A tryptophan on a loop of the target, a bacterial TIGR04076 family protein, stands out from a binding site built mostly of strands. The binder is a nanobody of 118 residues. Every structure and binding outcome here is a computed estimate, and none has been measured.

Target sequence: MAKDPGIGYRVMATIIGAKGTCSAGHEVGESFEISCHNSGGLCGFFYHDIFPSLSTFQFGGSLPWWEGDTISLQCPDSDNLVTLKLERSERK

Starting nanobody: QVQLVETGGGLVQAGGSLRLSCATSGFSISGAVAGWYRQAPGKERELVASITSDGNTYYADSVKGRFTISRDNAKNTISLEMNSLKPDDTAVYYCNINDPGYRQRSNWGQGTQVTVSS

Here is the predicted structure of the unmutated complex.
């Protein structure tokens, strides 16, 4: 089990929508902490796909089209289209 | 500039009904995942209902059968019809619109107060 060094922003992930049933078993309404050191149990395919956005987001970065401290991402599995919301906050 | 404005909140007696509306501007909701969240004093904001671009819905167990989420892409609005309201439904209700494509958008409204008296 990797240990999370607790650097950058705290990031909470919420599963907010799906077209079908996720093969990894993610359910809408599910919420968990996530980081570059802790997948939080997110599906490996989804985690890999979001990692560039996650690392930028966790360390306080932004892109020209992001606003505020919440972003959304979608699983590359087009059959199920699981949608994830990430929300960052300062660590305690 | 994206703006989301929630309306329809207010004071209602237990057993009553309210209809919340979220008007979105600066952005088309047709491809987005929309949701209603609520936050009671001293509690974390929780997902109450969501609706995908193709119409799939989710409801938290606490509101199933009582709340209905809907979308009107032509009017760029998301609605929450709330029936059989209970005092435990008292909270600030927020609309959240998510377009996870290229821009990875996620936007919040300012919230509308719903107060359910016994």
């Amino acid at each position: 089990m990797a240990k999370d060094p607790g650097i950058g922003y705290r990031v909470m992930a919420t599963i907010i929508g799906a077209k079908g049933t996720c093969s990894a078993g993610h359910e809408v309404g599910e919420s968990f902490e996530i980081s570059c050191h802790n997948s939080g149990g997110l599906c490996g395919f989804f985690y890999h796909d979001i990692f560039p956005s996650l690392s930028t987001f966790q360390f306080g970065g932004s892109l020209p089209w992001w606003e505020g401290d919440t972003i959304s991402l979608q699983c590359p599995d087009s059959d199920n289209l699981v949608t994830l919301k990430l929300e960052r906050s300062e660590r305690k | 500039q994206v703006q989301l404005v929630e309306t329809g909140g207010g004071l209602v007696q237990a057993g009553g009904s309210l209809r919340l509306s979220c008007a979105t501007s600066g952005f088309s909701i047709s491809g987005a995942v929309a949701g209603w969240y609520r936050q009671a004093p001293g509690k974390e904001r929780e997902l109450v209902a969501s609706i995908t671009s193709d119409g799939n819905t989710y409801y938290a167990d606490s509101v199933k059968g009582r709340f209905t989420i809907s979308r009107d892409n032509a009017k760029n609005t998301i609605s929450l019809e709330m029936n059989s309201l209970k005092p435990d439904d008292t909270a600030v209700y927020y609309c959240n619109i998510n377009d996870p494509g290229y821009r990875q958008r996620s936007n919040w409204g300012q919230g509308t107060q719903v107060t359910v008296s016994s």

Numbering runs sequentially along each chain and follows no antibody scheme. In the starting model, the binder's CDR3 loop lies along target residues Thr70 to Gln74 and reaches that tryptophan, Trp65. CDR2 meets the target from Ile16 to Lys19 and at Val28 and Gly29, while the framework touches target Thr70, Lys85 and Glu87. All mutations are in the binder, and each variant is compared with its parent, the best design up to that point.

Does the p.Val33Thr + p.Ser50Arg variant bind the target less well than the parent?

Prediction: Yes, far less well. In the parent, Val33 of CDR1 rests against target Ile16 and Thr83, and Ser50 of CDR2 hydrogen-bonds to the Ile16 backbone. The variant has no reliable placement on the target. Threonine makes a greasy contact more polar and arginine may crowd the strand, but either could be responsible.

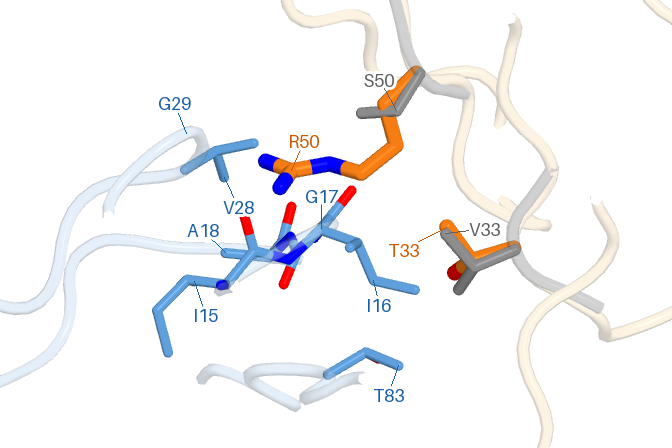
Close-up of p.Val33Thr + p.Ser50Arg laid onto the parent's pose near target Ile16, Gly17 and Thr83, with old side chains gray, new ones orange and target residues blue. Only one of the repeated predictions is pictured each time, with dashes for its possible hydrogen bonds; the text counts only contacts that most of the models share.

Can the p.Thr52Trp + p.Asn98Ile variant out-bind the parent?

Prediction: No, it falls far short. Thr52 of CDR2 lies against target Gly17, and Asn98 of CDR3 against target Ile16 and Ser72. Tryptophan adds much bulk and isoleucine removes a polar group. No convincing complex emerges, so their effects cannot be separated.

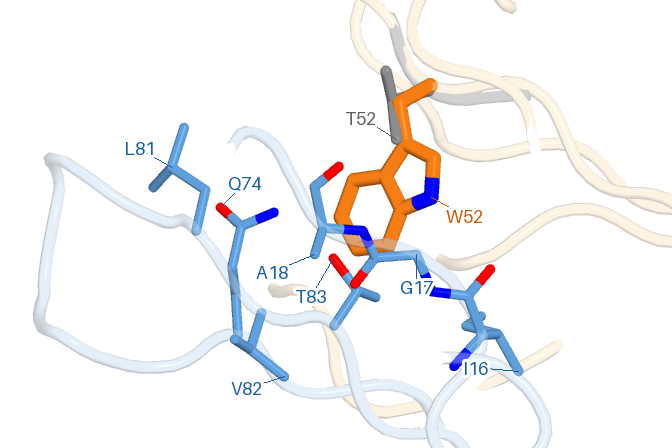
The p.Thr52Trp mutation laid onto the parent's pose, near target Gly17, Ala18 and Leu81.

How does p.Thr52Lys + p.Asn107Ser rate as a modification?

Prediction: Very harmful, most likely. Lysine puts a long, positive side chain where Thr52 meets target Gly17, close to the target's own Lys19. Asn107 of CDR3 only grazes target Glu67, which makes the lysine the likelier culprit, though the variant cannot be placed well enough to check.

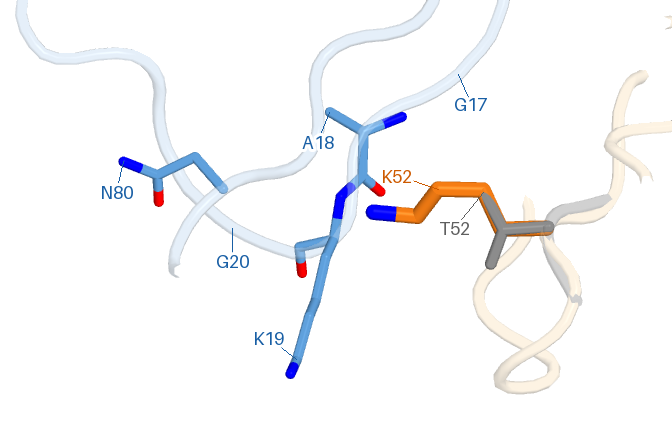
The p.Thr52Lys mutation laid onto the parent's pose, near target Gly17, Ala18 and Lys19.

Will the target be bound less tightly after p.Tyr102Ser?

Prediction: Yes, much less tightly. Tyr102 of CDR3 leans on target Trp65, and with serine there the model finds no dependable pose. Serine is probably too small to cover the broad tryptophan ring.

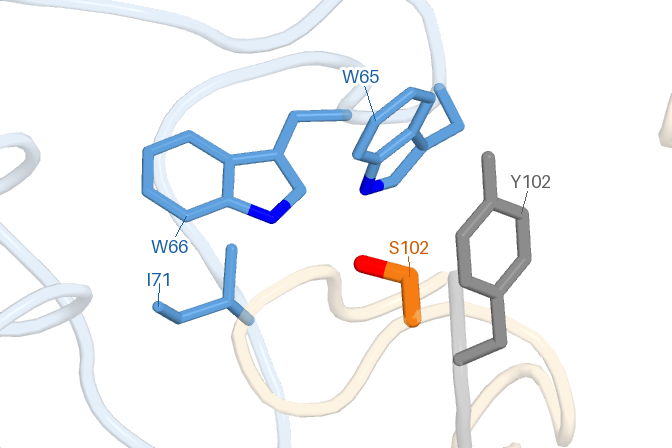
The p.Tyr102Ser mutation laid onto the parent's pose, beside target Trp65 and Trp66.

Does p.Asn98Thr render the binder less effective?

Prediction: Yes, far less effective. This mutation alone, at the contact with target Ile16 and Ser72, leaves the binding arrangement uncertain. Threonine is polar too, but it branches next to the backbone and reaches less far, so shape seems to matter here.

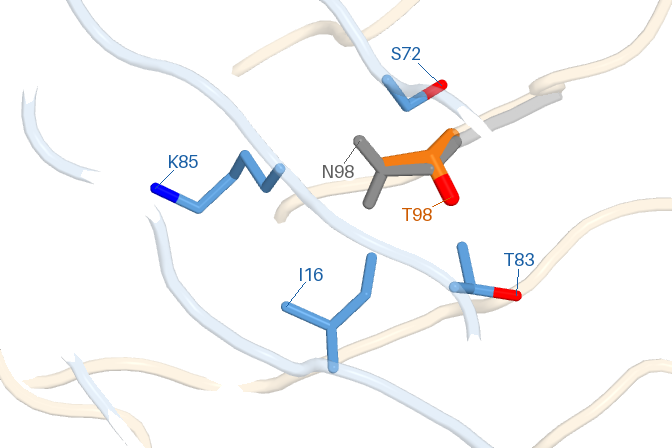
The p.Asn98Thr mutation with target Ile16, Ser72, Thr83 and Lys85.

Would p.Asp99Ser + p.Asn107Lys be a step backward?

Prediction: Yes, binding worsens sharply. Asp99 of CDR3 merely brushes target Ser72, as Asn107 does target Glu67, yet the variant has no trustworthy pose. Such light contacts do not explain the loss.

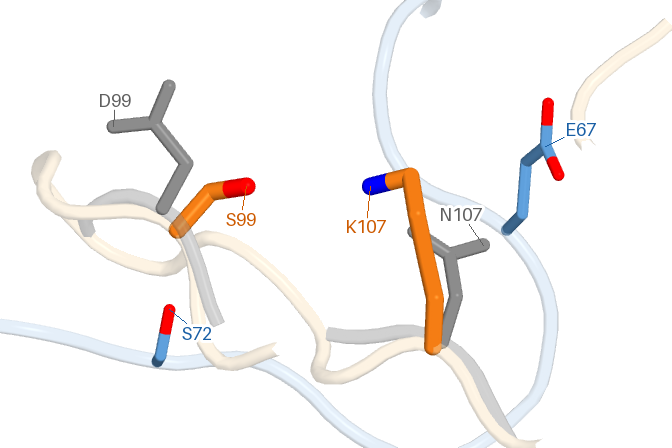
The p.Asp99Ser + p.Asn107Lys mutations laid onto the parent's pose, near target Glu67 and Ser72.

Does the p.Asp99Glu + p.Tyr102Met variant bind less well than the parent?

Prediction: No, about as well. Glu99 keeps the negative charge and the faint touch on target Ser72. In place of the tyrosine's packing, Met102 makes a hydrogen bond to target Trp65 through its own backbone. Given the serine result, position 102 may need a sizeable side chain more than an aromatic one. With no gain, the starting design remains the parent.

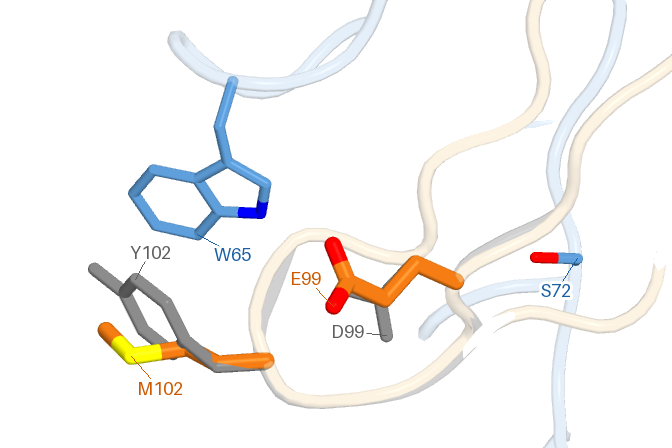
The p.Asp99Glu + p.Tyr102Met mutations with target Trp65 and Ser72.

Can the p.Gln104Asp variant out-bind the parent?

Prediction: No, it falls well short. Gln104 of CDR3 hydrogen-bonds to target Ser53 and Trp66, lies against target Leu73 and pairs backbone to backbone with target Ser72. The variant yields no credible complex. Aspartate is shorter and lacks the amide's hydrogen-bond donor, so it probably cannot span the same partners.

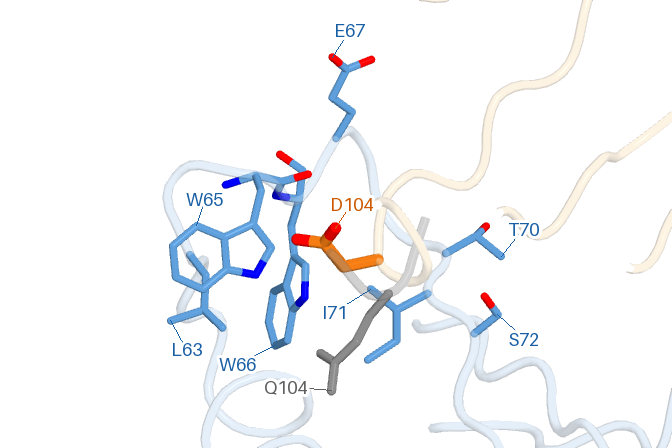
The p.Gln104Asp mutation laid onto the parent's pose, near target Trp66, Ile71 and Ser72.

How does p.Ser50Thr + p.Gly55Leu rate as a modification?

Prediction: Beneficial, most likely. Thr50 keeps the hydrogen bond to the backbone of target Ile16 and now also packs against that residue, presumably through its extra methyl group. Position 55 of CDR2 has no lasting target contact before or after, and framework Trp108 loses its contact with target Lys85. Threonine offers the visible explanation, but leucine may contribute indirectly. Both mutations are carried forward.

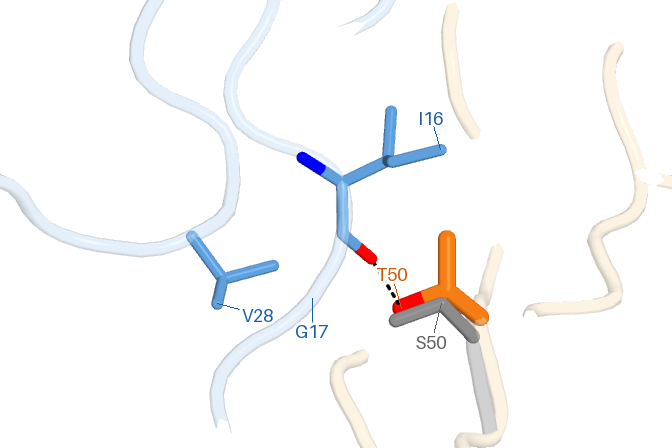
The p.Ser50Thr mutation with target Ile16, Gly17 and Val28.

Will the target be bound less tightly after p.Asn98Asp?

Prediction: No, more tightly. Aspartate has nearly the shape of asparagine and stays against target Ile16 and Ser72, while its charge adds a salt bridge to target Lys85. The binder's Asn96 and Ser106 also gain hydrogen bonds to that lysine. The gain probably comes from adding charge without disturbing the fit, and this variant becomes the parent.

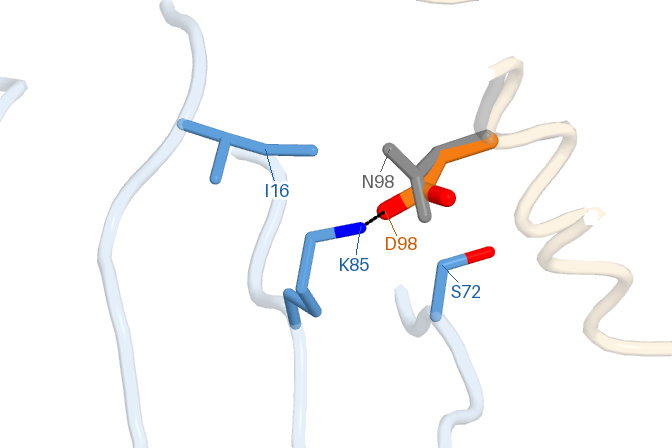
The p.Asn98Asp mutation with target Ile16, Ser72 and Lys85.

Does p.Asp54Glu + p.Asn107Arg render the binder less effective?

Prediction: No, more effective. Glu54 of CDR2 rests on target Lys19 as the aspartate did. Asn107, which hydrogen-bonds to target Glu67 in this parent, gives way to an arginine that lies against it and forms a salt bridge.

Nearby, the binder's Asp98 gains a hydrogen bond to target Ser72, Gln104 shifts its packing from target Trp66 to Leu73, and Arg105 trades a hydrogen bond with target Ser72 for one to the Trp65 backbone. The new charge pair is a plausible cause, though neither mutation is tested alone. Both are kept.

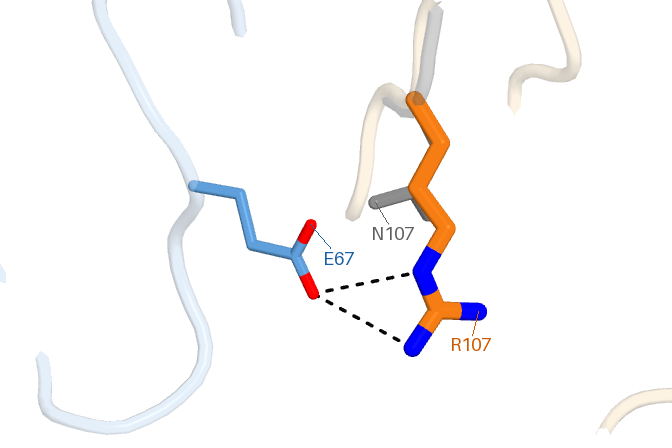
The p.Asn107Arg mutation with target Glu67.

Would p.Tyr58Thr + p.Pro100Leu be a step backward?

Prediction: Yes, a long step back. Tyr58 of CDR2 covers target Val28 and Gly29, while Pro100 of CDR3 nestles among target Ser72, Leu73, Gln74 and Thr83. The variant has no convincing placement. Losing the broad ring, the rigid proline or both could account for it.

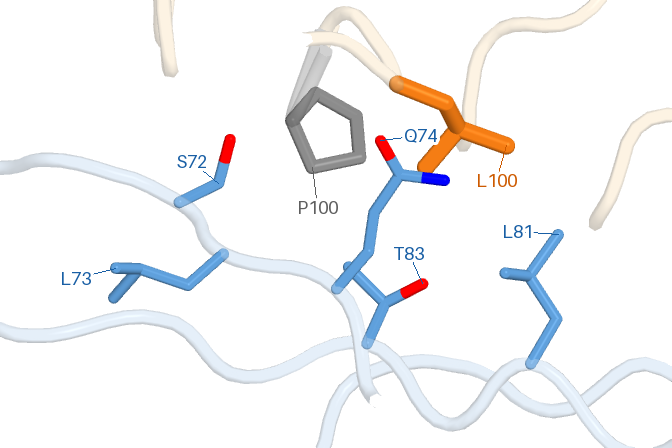
The p.Pro100Leu mutation with target Ser72, Leu73, Gln74, Leu81 and Thr83.

Does the p.Thr52Ile variant bind less well than the parent?

Prediction: Yes, less well. Isoleucine extends the contact from target Gly17 to Ala18 and Lys19. However, the binder's Glu54 comes off Lys19, and its Asn56 loses hydrogen bonds to the Ala18 and Lys19 backbone. The larger side chain seems to displace its neighbours, a reading that also fits the tryptophan and lysine variants.

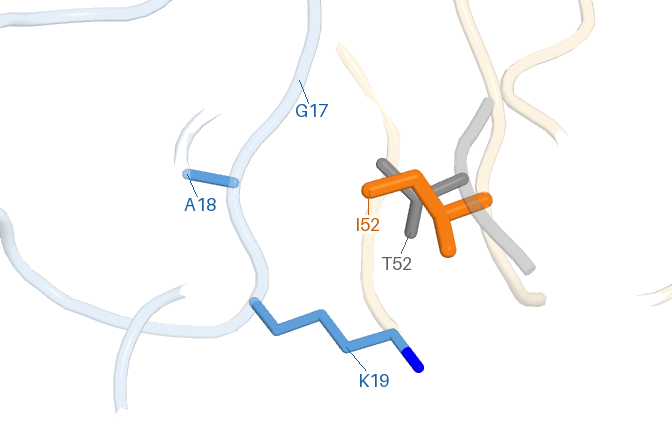
The p.Thr52Ile mutation with target Gly17, Ala18 and Lys19.

Can the p.Thr50Ser + p.Gln104Arg variant out-bind the parent?

Prediction: No, it falls far short. Ser50 retains the hydrogen bond to target Ile16 but gives up the packing. Arg104 keeps the links to target Ser53, Ser72 and Leu73 and gains a salt bridge to target Asp49, but loses the hydrogen bond to target Trp66.

Elsewhere, the binder's Leu47 meets target Ile16 and its Arg103 bonds to target Trp65 and Trp66. Its Glu54 and Asn56 let go of target Lys19, and its Arg105 loses a salt bridge to target Glu67. The new contacts apparently do not make up for the losses, and neither mutation can be singled out.

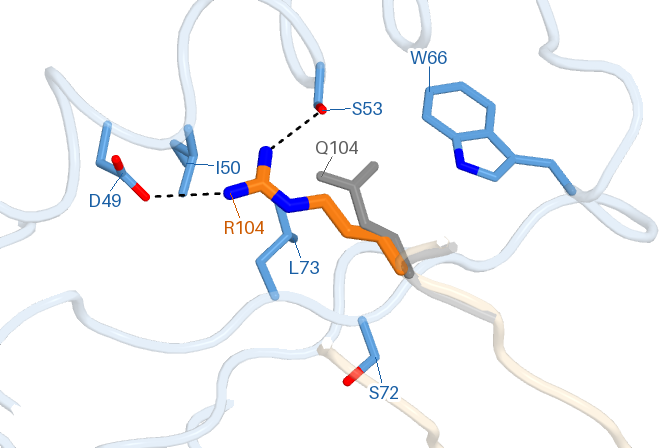
The p.Gln104Arg mutation with target Asp49, Ser53, Trp66, Ser72 and Leu73.

How does p.Tyr58Lys rate as a modification?

Prediction: Very harmful, most likely. Lysine still touches target Val28 but leaves Gly29, and a new salt bridge from framework Glu44 to target Arg10 does not compensate. Glycine has no side chain, so a flat ring can probably lie against it in a way a flexible chain cannot.

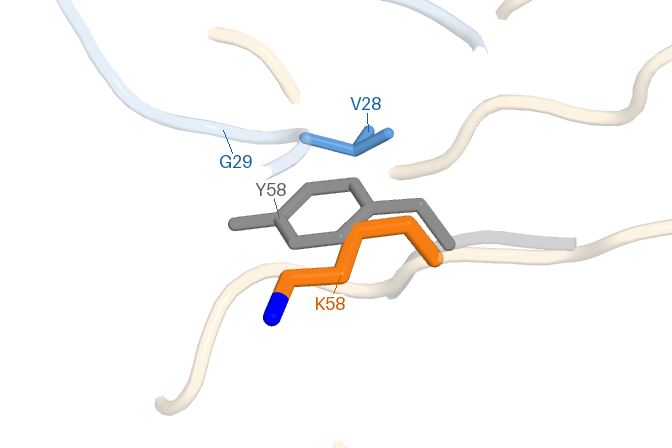
The p.Tyr58Lys mutation with target Val28 and Gly29.

Will the target be bound less tightly after p.Tyr58Asn?

Prediction: Yes, much less tightly. Asparagine likewise keeps target Val28 and loses Gly29. The bridge from binder Glu44 to target Arg10 appears again, while binder Glu54 slips off target Lys19. That a neutral replacement also fares badly points to the missing ring more than to charge.

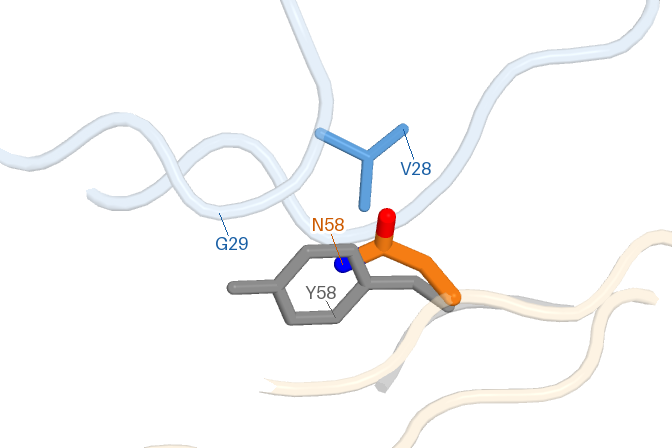
The p.Tyr58Asn mutation with target Val28 and Gly29.

Does p.Asp98His render the binder less effective?

Prediction: Yes, far less effective. Histidine sits against target Ile16, Ser72 and Lys85, but without aspartate's salt bridge to Lys85 or hydrogen bond to Ser72. The binder's Asn96 and Ser106 lose their bonds to that lysine, and Ser106 also releases target Thr70, although Arg105 regains its bond to target Ser72. A bulkier, mostly uncharged ring seems to undo the polar network.

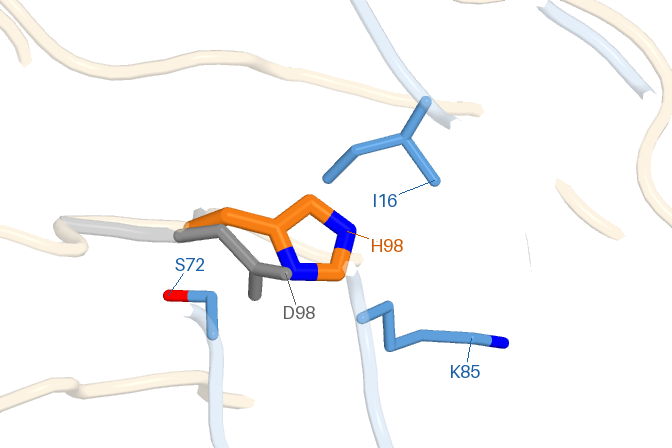
The p.Asp98His mutation with target Ile16, Ser72 and Lys85.

Would p.Tyr58Asp + p.Asp98Gln be a step backward?

Prediction: Yes, binding worsens greatly. The variant removes both the ring over target Val28 and Gly29 and the charge paired with target Lys85, and no reliable pose remains. Either loss might suffice, judging from the single mutations at these positions.

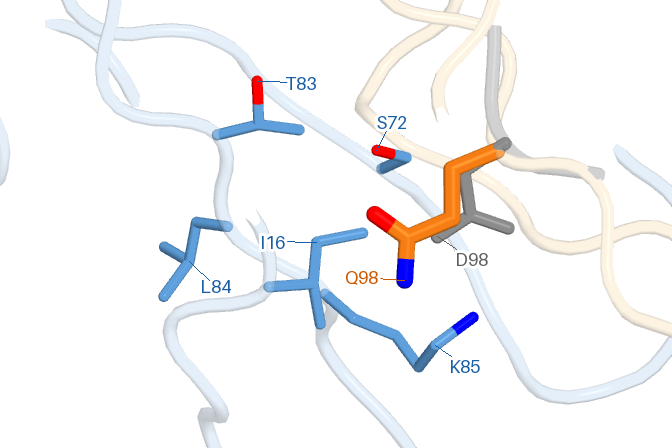
The p.Asp98Gln mutation laid onto the parent's pose, near target Ile16, Ser72 and Lys85.

Does the p.Glu54Tyr variant bind less well than the parent?

Prediction: Yes, far less well. Glutamate rests only on target Lys19, whereas tyrosine also packs against target Gly17, Ala18 and Leu81, hydrogen-bonding to their backbones and to target Thr83. But the binder shifts as a whole. Its Tyr37, Asn56 and Tyr58 find new contacts, while Val33 leaves target Thr83, Arg45 loses its salt bridge to target Glu87, and Thr50 loses its hydrogen bond to target Ile16. The tyrosine seems to win its contacts at the expense of the wider fit.

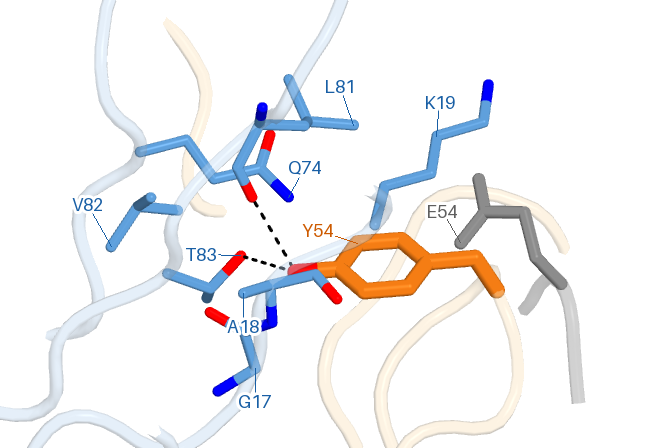
The p.Glu54Tyr mutation with target Gly17, Ala18, Lys19, Leu81 and Thr83.

The best design overall carries p.Ser50Thr + p.Asp54Glu + p.Gly55Leu + p.Asn98Asp + p.Asn107Arg. It is predicted to bind far better than the starting nanobody, with moderate confidence in the modelled interface.

Final nanobody: QVQLVETGGGLVQAGGSLRLSCATSGFSISGAVAGWYRQAPGKERELVATITSELNTYYADSVKGRFTISRDNAKNTISLEMNSLKPDDTAVYYCNIDDPGYRQRSRWGQGTQVTVSS

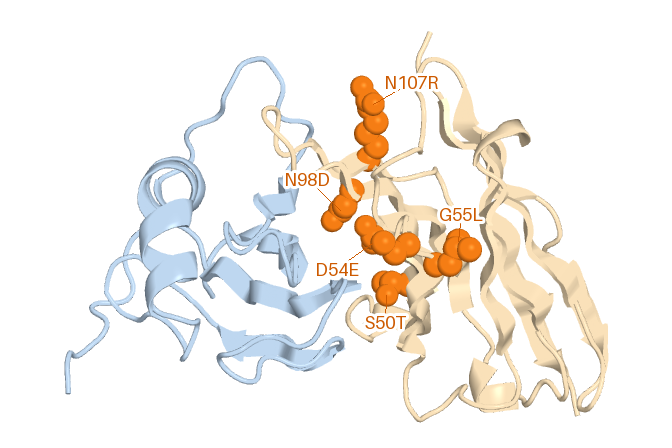
The whole final complex, with the target pale blue, the binder pale orange and side chains that differ from the start as orange spheres.

What does this target want from a binder?

In CDR3, the predictions favor a short, acidic Asp98 facing target Lys85, supported by the binder's Asn96 and Ser106. They favor Gln104 reaching target Ser53 and Trp66, and a sizeable residue at 102 beside target Trp65. Arg107 opposite target Glu67 and Pro100 against the strand at target Ser72 to Gln74 also look worth keeping, although both are changed only alongside other mutations.

In CDR2, they favor compact threonines at 50 and 52 along target Ile16 and Gly17, leaving room for Asn56 to reach the target backbone and for an acidic residue at 54 to rest on target Lys19. The ring of Tyr58 belongs over target Val28 and Gly29. Binder Val33 on target Ile16 and Thr83, and binder Arg45 paired with target Glu87, support the rest of the modelled interface.

The predictions argue against extra bulk at 52 or 54, threonine or histidine at 98, serine at 102, aspartate at 104 and polar side chains without a ring at 58. Above all, they favor modest additions that preserve the existing fit over large side chains that gain contacts by displacing others.